# Antibody Fv designs against a bacterial BolA family transcriptional regulator

Target sequence: MTMQQVEVEAWVESALAGSSCTAEDLTGTSDHWRLRVSWNGFVGMSLLQQHRRVMDIMRPRMEGGGDGAVHAVEIHTKTEE

Starting Fv: VH: QVQLQESGPGLVEPSGTLSLTCAVSGGSVSSNYFWTWVRQTPGTGLEWIGEILYNGISAYNPSLKSRVTISVDKSKNQFSLKLSSVIAADTAAYYCARGGENFPAAGYWGQGTLVTVSS VL: DIQMTQSPSSLSASVGDRVSITCRASQNIEKYPNWYQQKPGKAPKLLINAAGTRASGVPSRVSGSGSGTDFTLTISSLQSEDFATYYCQQTWLDPLTFGQGTKVEIK

Predicted starting complex, target first:
Amino acid sequence: MTMQQVEVEAWVESALAGSSCTAEDLTGTSDHWRLRVSWNGFVGMSLLQQHRRVMDIMRPRMEGGGDGAVHAVEIHTKTEE
Amino acid sequence: QVQLQESGPGLVEPSGTLSLTCAVSGGSVSSNYFWTWVRQTPGTGLEWIGEILYNGISAYNPSLKSRVTISVDKSKNQFSLKLSSVIAADTAAYYCARGGENFPAAGYWGQGTLVTVSS
Amino acid sequence: DIQMTQSPSSLSASVGDRVSITCRASQNIEKYPNWYQQKPGKAPKLLINAAGTRASGVPSRVSGSGSGTDFTLTISSLQSEDFATYYCQQTWLDPLTFGQGTKVEIK
């Protein structure tokens, strides 16, 4: 089981209302993703808290605790401005 | 299996620097995990000091933020804690820990090391 | 900071008893708290992670429940190895914070 790029982006965006997510397939195997998430709701969060929030969103789709559609993620976050 | 072991001086003079190292075996400090320091006293209980991610992003307890640094040494497969300007209240058992796979909960802990701040 | 308040602070129980420990967050948290077990002289051991899932090797008699601000750890049939101190921990917002602990003693 894997996710397509648009599915990954929608998964994140649906969990963070008003956010924008761009997903890049790092390996061409649709299971290693670079996520760039822009969201005004990150205001007031440390970079580590922002990372945790995105990791928690991905957890149901990850190996080791979810359905295994995603093996690894590389997370980059920023506040909208 | 991942194993963590704290090391460092057990006695630190007031105003000095507490410096501890956590050696990681059975895994890599560069892996996608949260690398964490926690301390414990009978009076204050468990207190999160801070943590660092595989990509170098760190966060610290605001109560300690001006005095604490957590860093990773990839060549030695270790991560470390430095706490400057120590006072008696910094006397505690210090633990290093690693989060579980794909979640931020600390699933692996070192055995802990007691550090005493005493003149 | 989010305070995690545990109750009771201690309890006495016998092998075979059902015990429940509560943890209340000072504000709504969007993640289930971690639960740890700690025995004297040892590091904490993870029981339940922030997804509400038992950690590897944790027996099915240990379970977690709750949402929002109120969370419960339940041990359905206490065994001799369950006498320990239990801590909850929130990981929703920095600083990450632990409850004060609940000591479960043999009766």
């Amino acid at each position: 089981m894997t996710m397509q790029q648009v599915e990954v982006e929608a998964w994140v965006e649906s969990a963070l209302a008003g956010s924008s997510c761009t997903a890049e397939d790092l390996t061409g195997t649709s299971d290693h993703w670079r996520l760039r998430v822009s969201w005004n709701g990150f205001v007031g969060m440390s970079l580590l808290q922002q990372h945790r929030r995105v990791m928690d969103i991905m957890r149901p789709r990850m190996e080791g605790g979810g359905d295994g559609a995603v093996h690894a993620v590389e997370i980059h976050t920023k506040t909208e401005e | 299996q991942v194993q963590l072991q704290e090391s460092g001086p057990g006695l630190v003079e007031p105003s000095g620097t507490l410096s501890l190292t956590c050696a990681v075996s059975g895994g890599s400090v560069s892996s996608n995990y949260f690398w964490t320091w926690v301390r414990q006293t009978p009076g204050t209980g468990l207190e999160w000091i801070g943590e660092i991610l595989y990509n170098g992003i760190s966060a610290y307890n605001p109560s300690l933020k001006s005095r604490v640094t957590i860093s990773v040494d990839k060549s030695k497969n270790q991560f470390s804690l430095k706490l400057s300007s120590v006072i008696a209240a910094d006397t505690a058992a210090y633990y290093c820990a690693r989060g579980g796979e794909n979640f931020p909960a600390a699933g692996y802990w070192g055995q802990g090391t007691l550090v005493t701040v005493s003149s | 900071d989010i305070q995690m308040t545990q109750s009771p602070s201690s309890l006495s129980a016998s092998v075979g008893d059902r015990v429940s420990i509560t943890c209340r967050a000072s504000q709504n948290i969007e993640k289930y708290p971690n639960w740890y077990q700690q025995k004297p002289g040892k590091a904490p051991k993870l029981l339940i992670n922030a997804a509400g899932t038992r950690a590897s090797g944790v027996p099915s008699r240990v379970s977690g429940s709750g949402s929002g601000t109120d969370f419960t750890l339940t041990i359905s049939s206490l065994q001799s190895e369950d006498f320990a101190t239990y801590y909850c921990q929130q990981t929703w917002l920095d600083p990450l914070t632990f409850g004060q602990g609940t000591k479960v003693e043999i009766k």

All structures and effects on binding described here come from a model, and none has been tested by experiment.

## CDR loops of both chains

The first design makes the change L:D94->A in CDR-L3. (H: and L: mark the heavy and light chains, each numbered sequentially; unprefixed residues belong to the target.) The template, meaning the best design so far, is the starting Fv. The model cannot place it reliably on the target, so L:D94 has no assignable partner. The change is predicted to weaken the interface. The variant is equally hard to place, so the cost of removing this carboxylate cannot be traced to a contact.

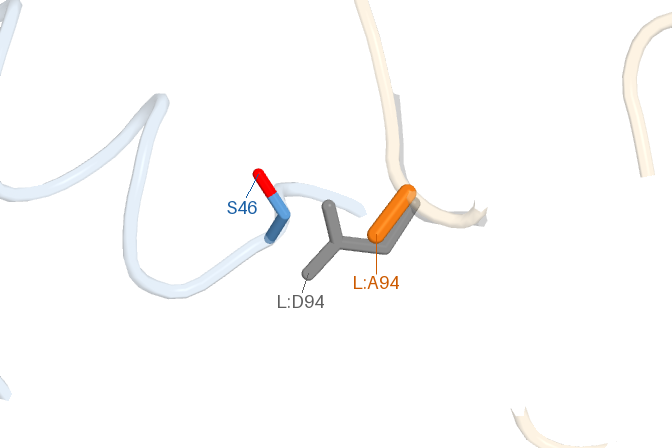
L:D94->A near S46, with the old binder superposed on the new pose; the old side chain is gray, the new one orange and the target's residues blue. Throughout, dashed lines are the polar contacts of just the one model drawn; some don't hold up in repeat predictions, and the text doesn't count them.

H:Y54->W + H:I57->G + H:F103->L enlarges one CDR-H2 side chain, deletes another and replaces a ring in CDR-H3, all at positions without defined contacts. The computed effect on binding is unfavorable. No dependable pose emerges, and the loss cannot be assigned to any one change.

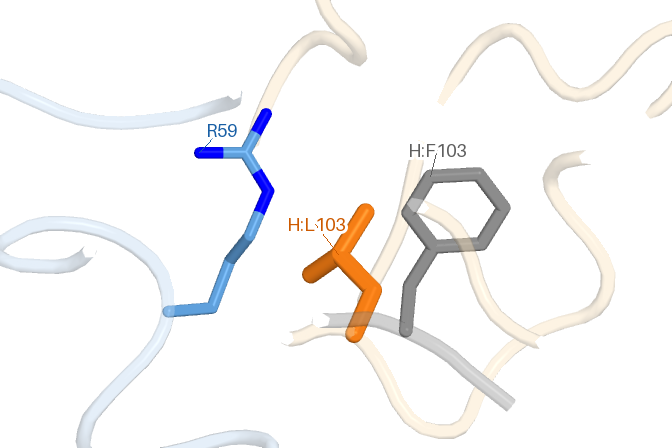
H:F103->L, shown with R59.

H:I57->P + H:F103->E + L:L96->Q replaces three hydrophobic residues whose partners are likewise unknown. With these changes, predicted binding weakens. The complex stays uncertain; a constrained backbone or the loss of nonpolar surface could each contribute.

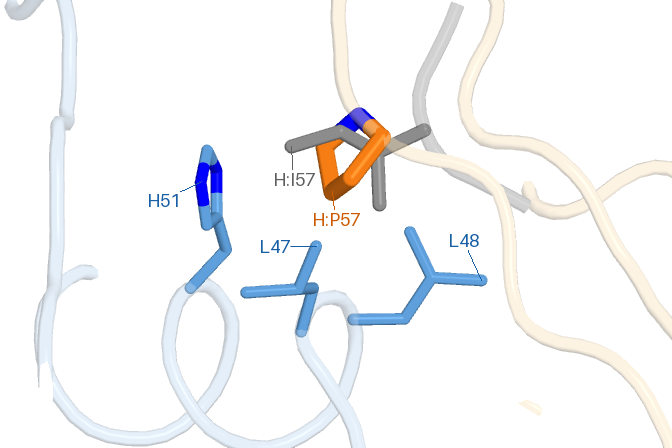
H:I57->P, shown with L47, L48 and H51.

H:F103->Y adds a hydroxyl to a CDR-H3 ring that has no established contact. Modelling suggests essentially unchanged binding. The Fv still lacks a settled position, so this says little about what the site prefers.

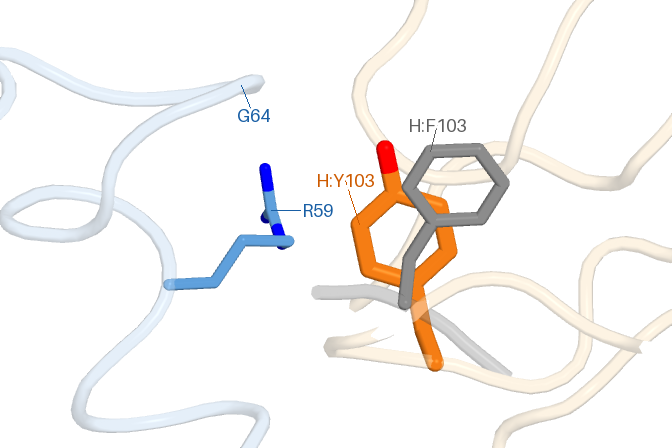
H:F103->Y, shown with R59 and G64.

L:T91->S removes a methyl group from a CDR-L3 residue, also without a known partner. The interface is expected to become neither stronger nor weaker. The change is conservative, and the pose remains unresolved.

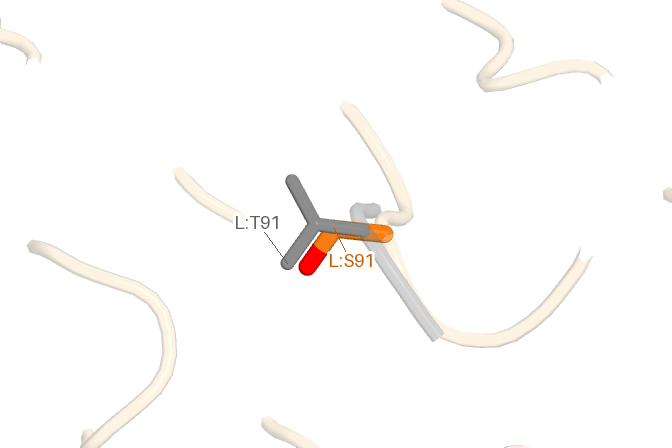
L:T91->S, with no target residue close enough to be drawn.

H:Y54->F + H:F103->L + H:P104->R alters three residues of the still unplaced template, introducing a positive charge into CDR-H3. The model predicts a weaker interface. There are again no trustworthy contacts to explain the result.

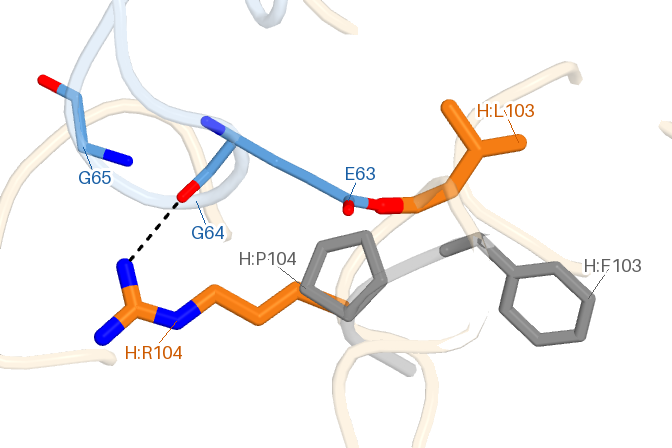
H:P104->R + H:F103->L near E63, G64 and G65, with the old binder superposed on the new pose.

## Position H:102 and the surrounding loops

H:F34->D + H:N102->Y + L:L93->Q puts an acid in CDR-H1, a ring in CDR-H3 and an amide in CDR-L3. None of the original residues has a defined contact. The prediction for binding is unfavorable. The variant finds no reliable pose, which leaves the individual effects unknown, and the starting Fv remains the template.

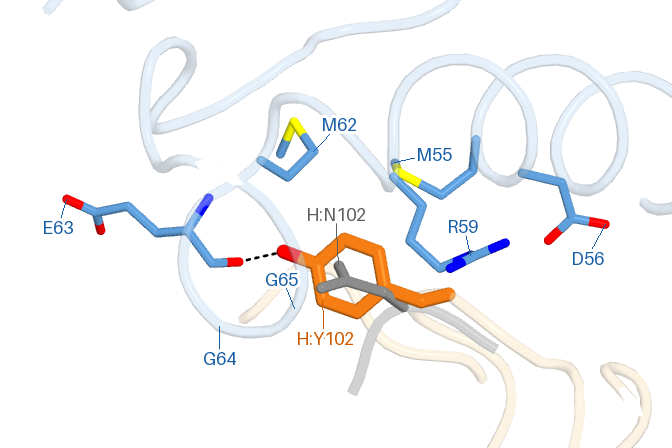
H:N102->Y near M55, D56, R59 and residues M62 to G65, with the old binder superposed on the new pose.

H:N102->F + H:F103->Q + L:L93->G shifts the CDR-H3 phenyl ring back by one position and removes a CDR-L3 side chain, again starting from residues with no assignable partners. With these changes, predicted binding improves greatly, and the design becomes the template.

The Fv now adopts a defined pose. H:F102 packs against M55, R59, M62, G64 and G65, where a target helix runs into a loop. H:Q103 only grazes R59, and L:G93 only grazes Q49. Methionines, the aliphatic stem of an arginine and exposed glycine backbone are all plausible partners for a phenyl ring. The other two changes may relieve crowding or alter loop shape, however, so the gain belongs to the three together.

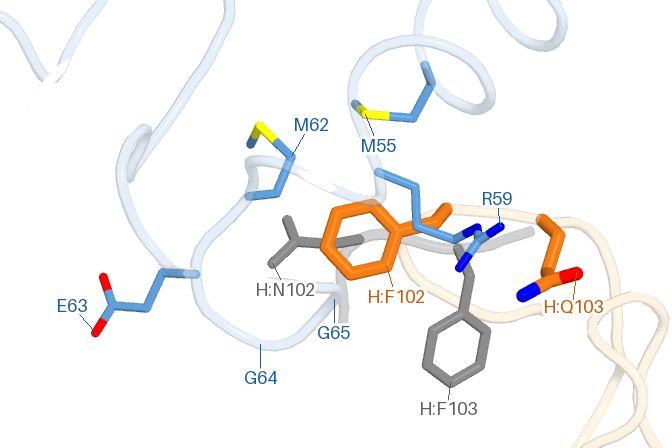
H:N102->F + H:F103->Q, shown with M55, R59 and residues M62 to G65.

H:F102->Y adds a hydroxyl to the ring that lies against M55, R59, M62, G64 and G65. Modelling suggests poorer binding, and H:F102 is retained. The tyrosine keeps both methionines but loses R59 and the glycines. Elsewhere, H:F34 gains contact with M55 while H:L53 leaves L48. The added length and polarity probably force the ring to sit differently, shifting the neighboring loops.

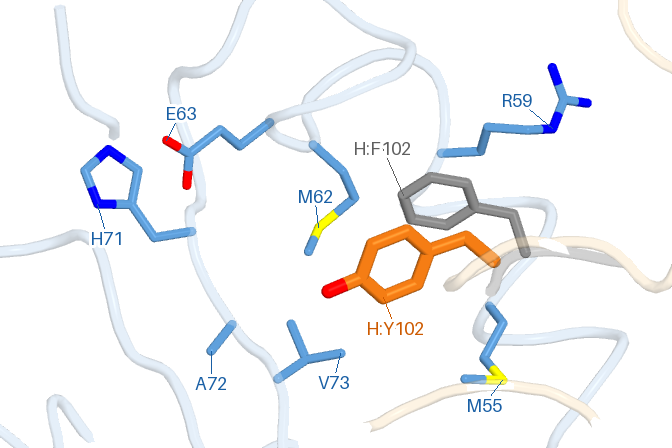
H:F102->Y, shown with M55, R59, M62, E63, H71, A72 and V73.

## The CDR-H2 side of the interface

The next design is H:E51->I + H:I57->L + L:G93->S. In the template, H:E51 packs against L48 and forms a salt bridge with R52, H:I57 rests on L47 and L48, and L:G93 lies at the edge of Q49. The interface is expected to become much weaker, and the design is set aside. The defined pose disappears. Loss of the salt bridge is a plausible cause, although the altered branching at H:57 and the new side chain at L:93 may also matter.

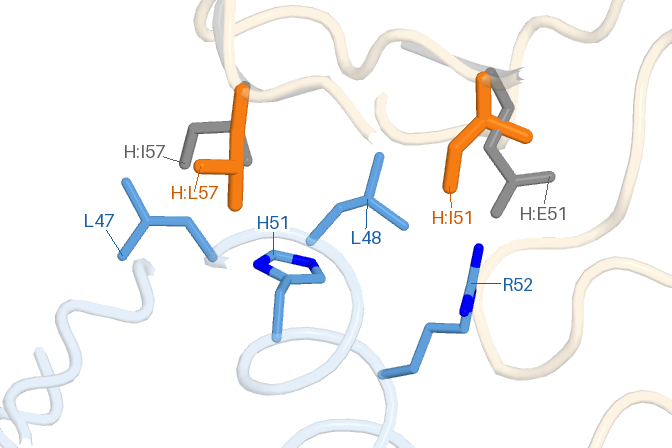
H:I57->L + H:E51->I near L47, L48, H51 and R52, with the variant superposed on the earlier design's pose.

H:E51->W alone replaces the glutamate that touches L48 and pairs with R52. The model predicts a much weaker interface, so the glutamate stays. This single change is enough to abolish the pose. Both isoleucine and tryptophan remove the countercharge to R52, suggesting that nonpolar surface cannot substitute for it, although the bulk of tryptophan may add to the damage.

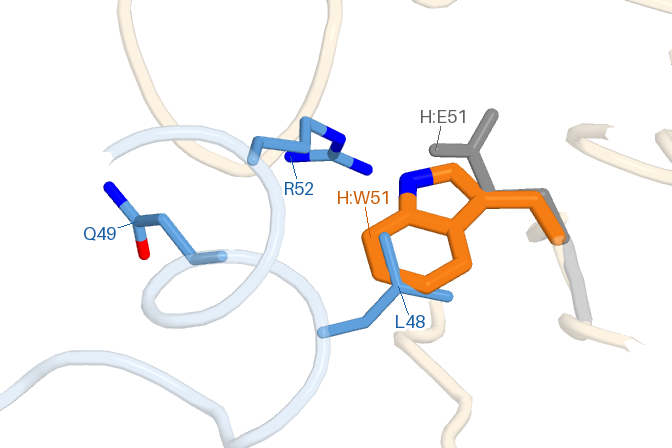
H:E51->W near L48, Q49 and R52, with the variant superposed on the earlier design's pose.

H:Y54->H puts a smaller ring at a position that makes no persistent contact with the target. The computed effect on binding is favorable, and the change enters the template. The histidine makes no persistent contact either, so the contacts do not explain the gain. An indirect effect on the shape of CDR-H2 is possible.

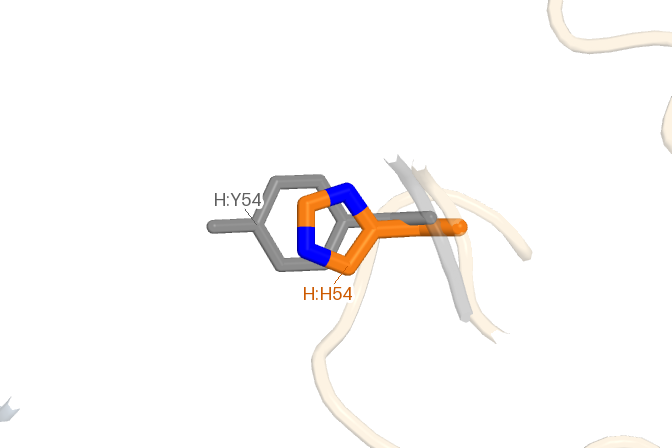
H:Y54->H, with no target residue close enough to be drawn.

## Heavy-chain loops along the target's helical face

H:P104->S replaces a CDR-H3 proline that packs against R52. With this change, predicted binding improves greatly, and the design becomes the template.

The serine keeps the R52 contact and forms hydrogen bonds to D56 through both its backbone and its side chain. Proline has neither a backbone NH nor a hydroxyl, so these donors, well suited to a carboxylate, probably account for much of the gain. The earlier arginine at H:104 came with other changes in a design without a reliable pose and offers no clean comparison.

The interface also rearranges. H:N32 gains packing against M55 and M62 and a backbone hydrogen bond to R59, while H:F102 leaves both methionines and H:L53 leaves L48.

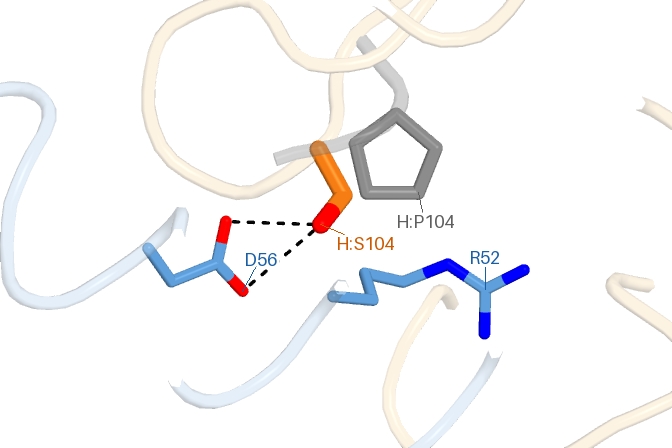
H:P104->S near R52 and D56, with the old binder superposed on the new pose.

H:L53->H replaces a CDR-H2 leucine that packs against the target's H51. Modelling suggests far poorer binding, and the leucine is kept. The variant has no reliable pose. A polar, planar imidazole presumably cannot reproduce the fit of the branched aliphatic side chain, whether against the target or within the Fv.

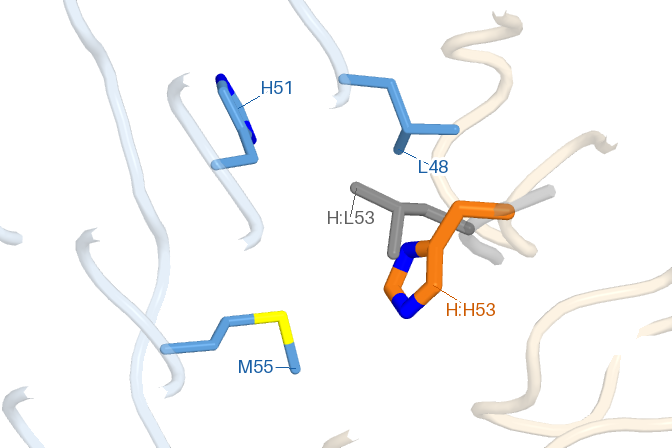
H:L53->H, shown with L48, H51 and M55.

H:E101->Y replaces a CDR-H3 glutamate that only brushes D56, R59 and G64. The interface is expected to become neither stronger nor weaker, and the template is unchanged. The tyrosine brushes the same residues. In the light chain, L:Y32 gains packing and a hydrogen bond with D56, and L:W92 gains a backbone hydrogen bond to R53, but L:K31 loses its salt bridge to D56. These shifts may roughly cancel.

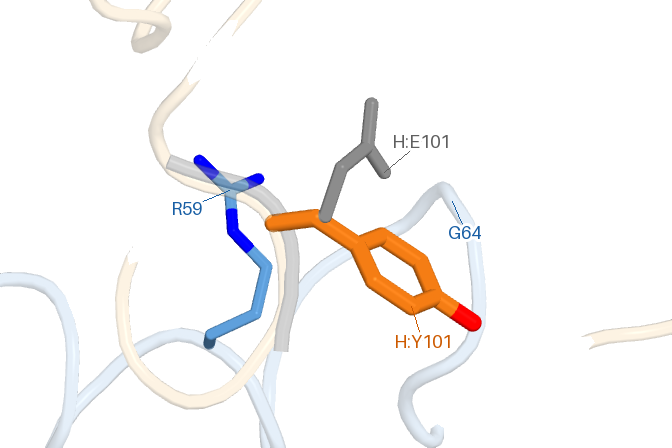
H:E101->Y, shown with R59 and G64.

## The complete interface

The best design carries H:Y54->H + H:N102->F + H:F103->Q + H:P104->S + L:L93->G. It is predicted to bind far better than the starting Fv, and its modelled interface is well defined.

Final Fv: VH: QVQLQESGPGLVEPSGTLSLTCAVSGGSVSSNYFWTWVRQTPGTGLEWIGEILHNGISAYNPSLKSRVTISVDKSKNQFSLKLSSVIAADTAAYYCARGGEFQSAAGYWGQGTLVTVSS VL: DIQMTQSPSSLSASVGDRVSITCRASQNIEKYPNWYQQKPGKAPKLLINAAGTRASGVPSRVSGSGSGTDFTLTISSLQSEDFATYYCQQTWGDPLTFGQGTKVEIK

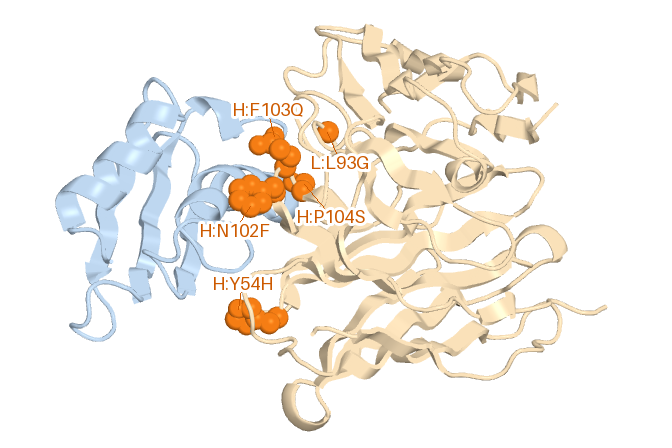
The whole final complex, with the target pale blue, the binder pale orange and the side chains that differ from the start shown as orange spheres.

The predictions favor a binder that covers the helical face from L47 to P60, matching its nonpolar patches and its charges. At one end, L47, L48 and H51 take hydrophobic side chains: H:I57 touches all three, H:A59 touches L48, and H:L53 touches H51. H:F34 spans L48, R52 and M55.

In the middle, the model favors acids around R52, supplied by H:E51 and L:D94, with L:L96 packing alongside and L:W92 against R53. Of the two acids, only H:E51 is tested in a defined pose. D56 suits a small residue at H:104 that can donate hydrogen bonds from both backbone and side chain, together with the positive charge of L:K31.

At the other end, R59 is flanked by the rings of H:Y33 and H:F102, the latter also reaching P60, and hydrogen bonds with the backbones of H:N32 and H:G100. H:N32 additionally covers M55 and M62 and hydrogen bonds to the backbone of V73.

Away from the main contacts, the predictions prefer histidine to tyrosine at H:54 and accept either glutamate or tyrosine at H:101. H:Q103 and L:G93 are supported only in combination with H:F102. The choices to avoid, on these predictions, are a nonpolar replacement for H:E51, histidine at H:53, tyrosine in place of H:F102 and proline at H:104.